# Nanobody mutations against a Chlamydia anti-sigma factor antagonist

A phenylalanine on a helix is the landmark of this site on the Chlamydia anti-sigma factor antagonist. Its ring shares the surface with aliphatic side chains, serines and positively charged residues.

Target sequence: MDWLTKQYRDVLVVSLEGALDAVSVPQAEAFLDKKVQEGKHKIVLNFQYVTYMSSAGIRLLFSLSKSLQACQGLLCVCCVSDAVAEVIRIAGVDQLLPVCQSEQECFTKF

Starting nanobody: QGQLVESGGGLVQPGGSLRLSCADAGDISNILELAWYRQAPGKERELVARIFGGSDIFYADFVKGRFTISRDNAKSTLYLQMNSLKPEDTAMYYCARFDDTRDDSIIAYWGQGTRVTVSA

Numbering runs sequentially along each chain, without an antibody scheme. That phenylalanine, target Phe62, initially meets binder Leu47 in the framework and Arg50, Phe52 and Phe58 in CDR2, the second of the binding loops.

All structures and outcomes here are computed, and none has been checked by experiment. Each candidate mutates the baseline, the best binder so far, and only an improvement is carried forward.

## Phe98→Tyr + Asp100→Leu + Asp104→Gly

What happens when CDR3 loses two acids and gains a hydroxyl?

Prediction: The modelled interface deteriorates. In the baseline, Phe98 rests on target Ile90 and Ala91, Asp100 hydrogen-bonds to target Ser55, and Asp104 lies against target Tyr52. The candidate cannot be placed reliably, so no single mutation can be blamed.

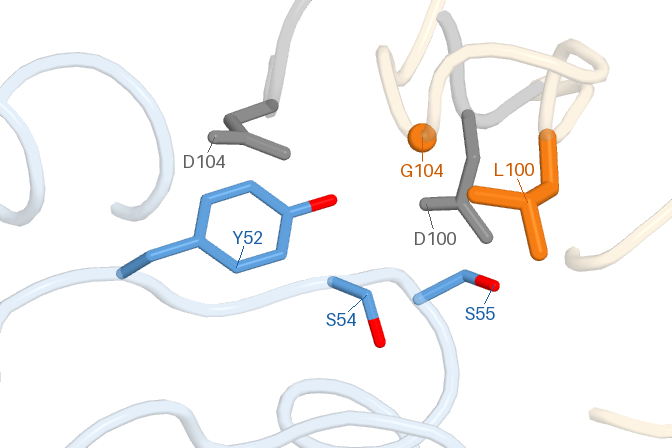
Asp100→Leu + Asp104→Gly on the baseline pose, with old side chains gray, new ones orange, and target Tyr52, Ser54 and Ser55 blue. Here and below, any dashes link polar atoms that lie close in one sampled model; the text follows the consensus of the predictions, so the two can differ.

## Leu32→Phe + Asp104→Gly

How does the same glycine fare alongside a ring in CDR1?

Prediction: The pair is predicted to be advantageous and enters the baseline. Leu32 has no stable partner, whereas Phe32 reaches target Ser55 and Arg59. Gly104 only grazes target Tyr52, Met53 and Val87. The ring's reach may explain the gain, though the mutations are not separated.

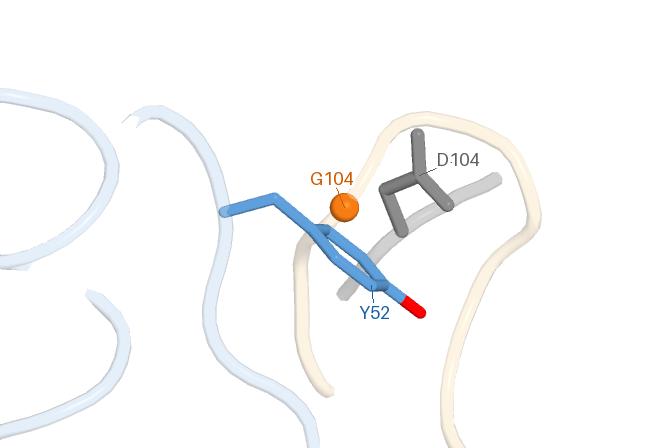
Asp104→Gly beside target Tyr52.

## Phe98→Leu + Ala108→Ser

Do a smaller hydrophobe and an added hydroxyl in CDR3 matter?

Prediction: They are tolerated by the model, with no clear change, and the baseline stays. Leu98 touches target Ala91 as well as the Ile90 that Phe98 meets. Either residue at binder position 108 only skims target Ile90.

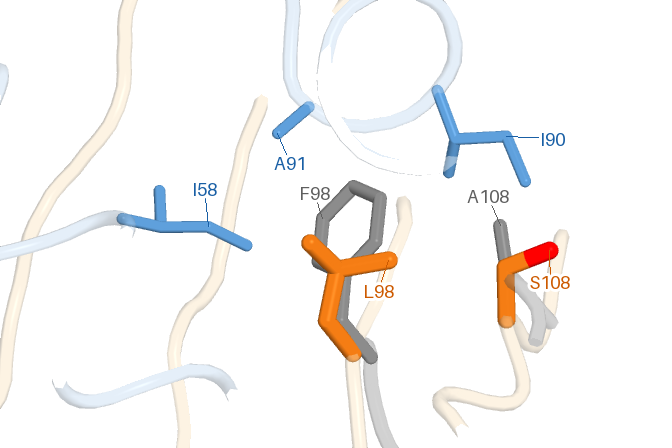
Phe98→Leu + Ala108→Ser near target Ile58, Ile90 and Ala91.

## Phe32→Asp + Phe58→Leu

What follows from replacing rings in both CDR1 and CDR2?

Prediction: This candidate is far less likely to bind, by the model. Baseline Phe32 covers target Ser55 and Arg59, and binder Phe58 spans target Phe62, Ser63 and Lys66. Smaller side chains may lose that coverage, but no dependable pose emerges to confirm it.

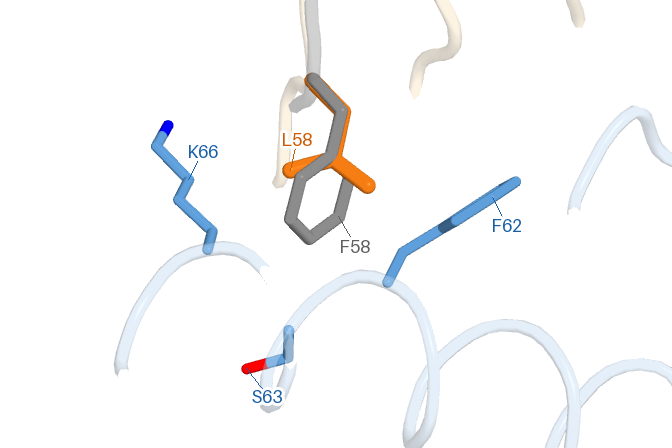
Phe58→Leu beside target Phe62, Ser63 and Lys66.

## Phe32→Val + Phe52→Asn + Asp100→Thr

What if all three loops change together?

Prediction: The modelled interface deteriorates sharply. The mutations remove Phe32's ring, the Asp100 carboxylate at target Ser55, and the Phe52 ring lying across target Ile58, Arg59 and Phe62. The new placement is uncertain, and any of these losses could matter.

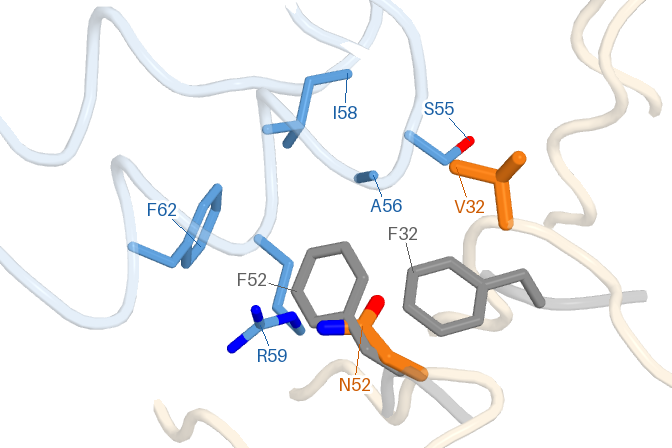
Phe52→Asn + Phe32→Val on the baseline pose, near target Ser55, Ile58, Arg59 and Phe62.

## Phe32→Glu + Phe58→Met

How do long, flexible side chains compare with these CDR1 and CDR2 rings?

Prediction: The exchange is predicted to be damaging. Glutamate could in principle pair with target Arg59, and methionine could cover target Phe62, but no trustworthy pose supports either idea.

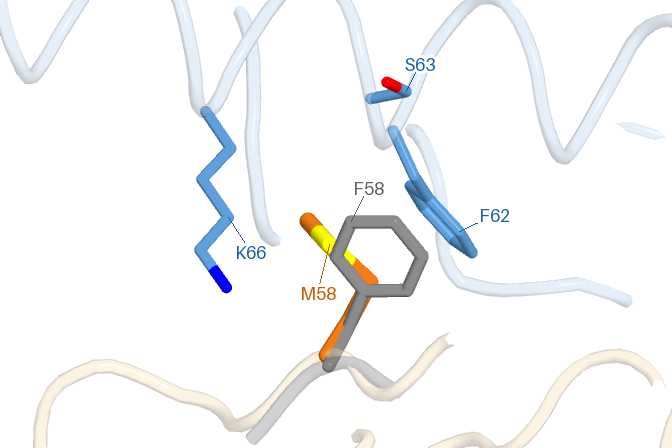
Phe58→Met beside target Phe62, Ser63 and Lys66.

## Arg50→Leu

What comes of trading a CDR2 charge for a hydrophobe?

Prediction: The modelled interface improves greatly, and Leu50 joins the baseline. Arg50 touches target Phe62 and hydrogen-bonds to the Ala91 backbone, while Leu50 nestles against target Phe62 and Leu96. The pose shifts, bringing binder Leu47 onto target Gln95 and Leu96, and binder Phe32 onto target Ile58.

This nonpolar patch probably suits leucine better than a charge that is costly to bury. The gain comes despite binder Tyr37 losing its hydrogen bond to target Ala91, and binder Asp56 its salt bridge to target Arg59.

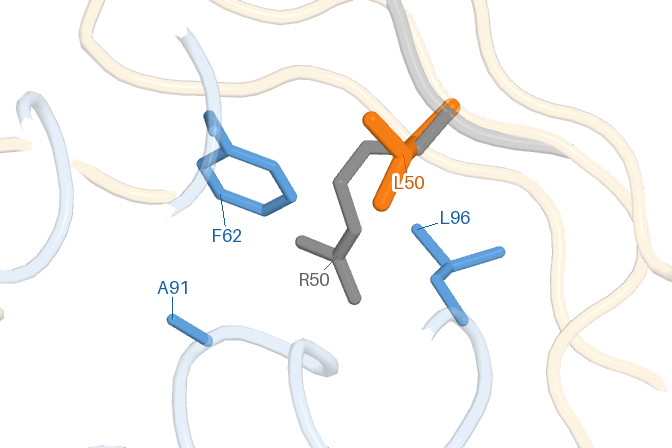
Arg50→Leu near target Phe62, Ala91 and Leu96, with the old binder laid onto the new pose.

## Asp100→Ser

How does a hydroxyl compare with this CDR3 carboxylate?

Prediction: Binding becomes much less likely, by the model. Ser100 still hydrogen-bonds to target Ser55, but loses the close fit there and the salt bridge that Asp100 now makes with target Arg59. A hydrogen bond alone seems insufficient.

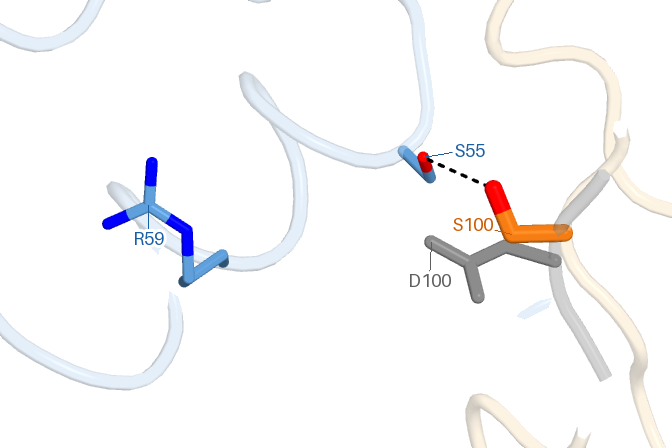
Asp100→Ser beside target Ser55 and Arg59.

## Phe98→Val + Asp100→Trp + Asp103→Arg

What results from reshaping CDR3 and making it more positive?

Prediction: The combination is predicted to be severely damaging. It replaces the ring on target Ile90, the acid at target Ser55 and Arg59, and an acid that merely brushes target Tyr52. Losing Asp100 plausibly contributes, although the new contacts cannot be resolved.

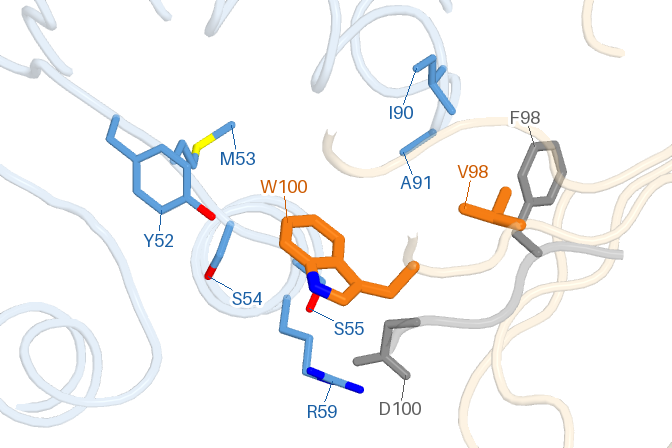
Asp100→Trp + Phe98→Val on the baseline pose, near target Ser55, Arg59, Ile90 and Ala91.

## Ile57→Glu + Ile106→Leu

What do an acid in CDR2 and an isomer swap in CDR3 bring?

Prediction: The modelled interface deteriorates greatly. The backbone hydrogen bond from Ile57 to target Lys66 disappears. Ile106 touches target Ser55 and Ile90, whereas Leu106 meets target Val87, Ile90 and Ala91. Binder Leu50 and Phe58 both lose target Leu96, suggesting a disturbance beyond the mutated positions.

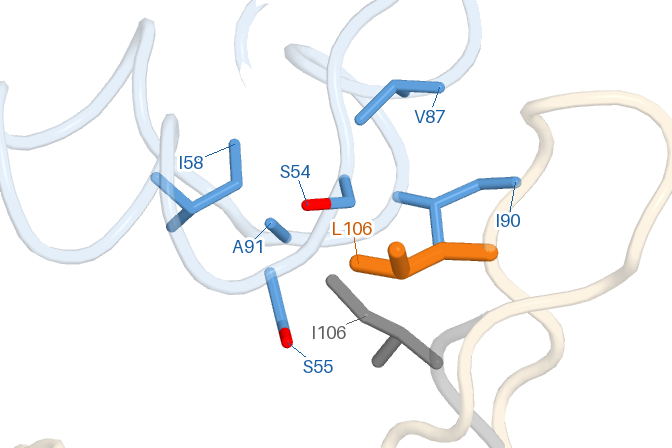
Ile106→Leu among target Ser55, Val87, Ile90 and Ala91.

## Glu33→Met + Phe58→Tyr + Ile106→His

What if CDR1 becomes less polar while CDR2 and CDR3 become more so?

Prediction: The modelled interface rates about the same, so the baseline stands. Met33 engages target Ser55, Ile58 and Ala91, whereas Glu33 makes only glancing contact. Tyr58 exchanges target Leu96 for Ser63, and His106 hydrogen-bonds to the target Met53 backbone. The pose shifts, and binder Leu47 loses its packing against target Gln95 and Leu96. Gains and losses apparently cancel.

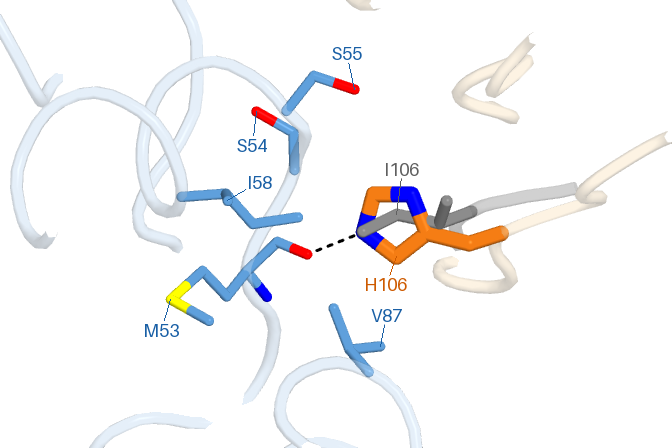
Ile106→His near target Met53, Ser54 and Val87, with the old binder laid onto the new pose.

## Asp100→Tyr

How does an aromatic residue fare at this CDR3 position?

Prediction: Tyrosine is predicted to be highly damaging. It leans on target Ser55 without aspartate's hydrogen bond or its salt bridge to target Arg59. Binder Phe32 also loses target Ile58 and Arg59. Bulk seems a poor substitute for the acid.

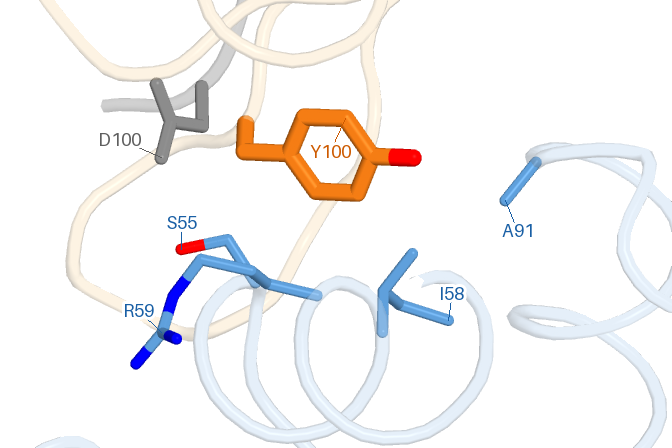
Asp100→Tyr near target Ser55, Ile58 and Arg59.

## Phe32→Val

What does shrinking this CDR1 residue do by itself?

Prediction: By the model, the candidate is far less likely to bind. Val32 keeps target Ser55 but misses Ile58 and Arg59. Binder Asp100 also loses its salt bridge, so the ring may help position that acid.

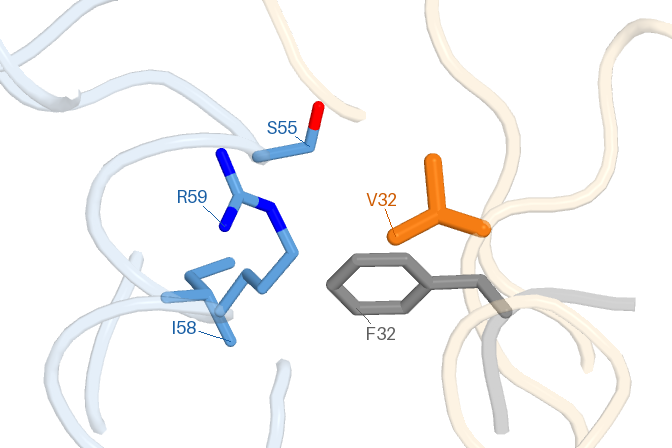
Phe32→Val beside target Ser55, Ile58 and Arg59.

## Phe32→Ile + Phe98→Leu + Asp100→Glu

What if aliphatic residues in CDR1 and CDR3 accompany a longer acid?

Prediction: The modelled interface improves, and all three enter the baseline. Ile32 retains only target Ser55, while Leu98 adds target Ala91 to Ile90. Glu100 lacks the salt bridge but hydrogen-bonds to both the side chain and backbone of target Ser55. The backbone hydrogen bond of binder Gly104 moves from target Ser55 to Tyr52.

Glutamate's reach may make the CDR1 ring dispensable, but the credit belongs to the combination.

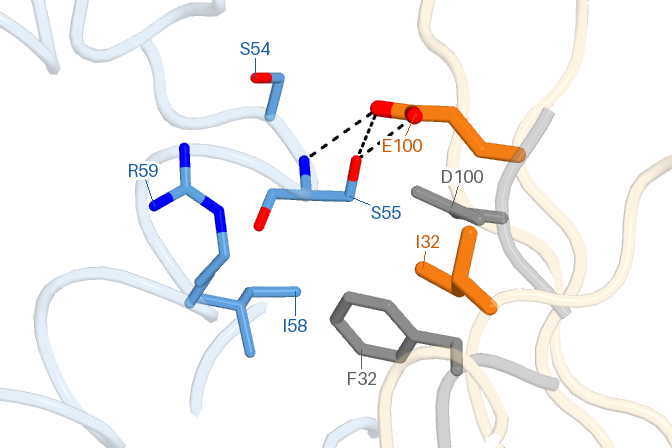
Asp100→Glu + Phe32→Ile near target Ser54, Ser55, Ile58 and Arg59.

## Ile32→Leu + Leu98→Phe + Glu100→Asp

How do the starting residues perform in this setting?

Prediction: Restoring them is predicted to be strongly damaging. Leu32 still touches target Ser55, but Phe98 gives up target Ala91, and Asp100 keeps only the side-chain hydrogen bond to target Ser55. This fits the idea that the shorter acid benefits from Phe32, without proving it.

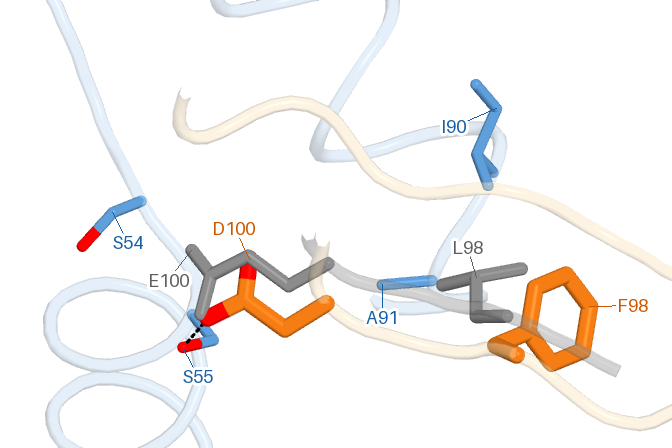
Glu100→Asp + Leu98→Phe near target Ser54, Ser55, Ile90 and Ala91.

## Glu100→His

What changes when a polar ring replaces the CDR3 acid?

Prediction: The modelled interface deteriorates steeply. His100 scarcely reaches target Ser55, and glutamate's hydrogen bonds vanish. Histidine can hydrogen-bond, but its geometry or lack of negative charge probably suits this spot poorly.

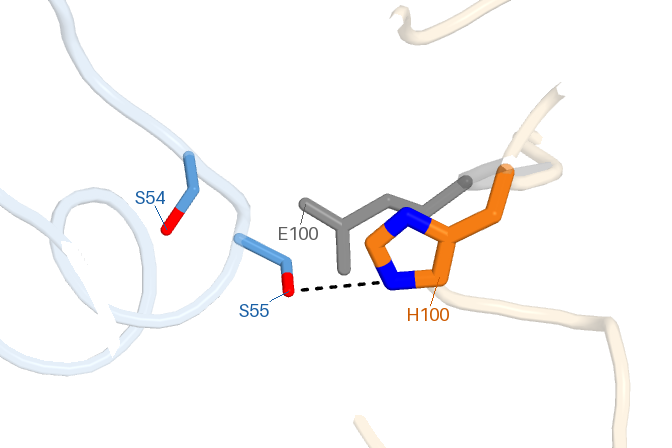
Glu100→His beside target Ser54 and Ser55.

## Leu50→Phe

What is the effect of a larger hydrophobe in CDR2?

Prediction: The model makes binding much less likely. Phe50 keeps target Phe62 but trades Leu96 for Ala91, and binder Phe58 loses target Leu96 too. New hydrogen bonds from binder Tyr37 to the target backbone at Ile90 and Ala91 do not compensate, suggesting that shape matters alongside hydrophobicity.

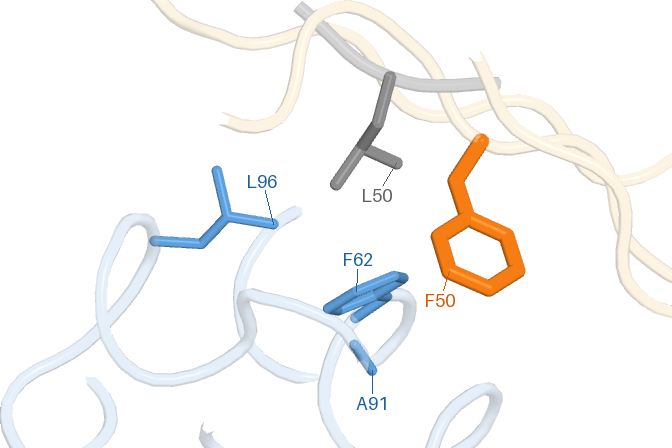
Leu50→Phe near target Phe62, Ala91 and Leu96.

## Leu32→Ile + Arg50→Leu + Phe98→Leu + Asp100→Glu + Asp104→Gly

The best design carries these mutations. Its interface is confidently modelled and predicted to be far better than the starting one.

Final nanobody: QGQLVESGGGLVQPGGSLRLSCADAGDISNIIELAWYRQAPGKERELVALIFGGSDIFYADFVKGRFTISRDNAKSTLYLQMNSLKPEDTAMYYCARLDETRDGSIIAYWGQGTRVTVSA

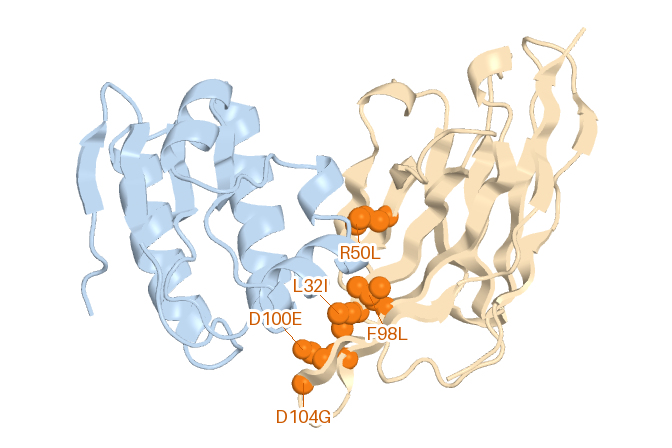
The final complex, with the target pale blue, the binder pale orange and side chains that differ from the start as orange spheres.

The predictions favor nonpolar coverage of target Phe62 and Leu96, with leucine at binder position 50 supported by Leu47, Phe52 and Phe58, though those rings are never varied alone. Binder Leu98 and Ile106 cover target Ile90, and the backbone of binder Ile57 holds target Lys66.

At target Ser55, they favor an acid at binder position 100: aspartate alongside Phe32 or, better, glutamate alongside Ile32 and Leu98. They disfavor arginine or phenylalanine at binder position 50, serine or rings at position 100, and shrinking Phe32 while Asp100 remains.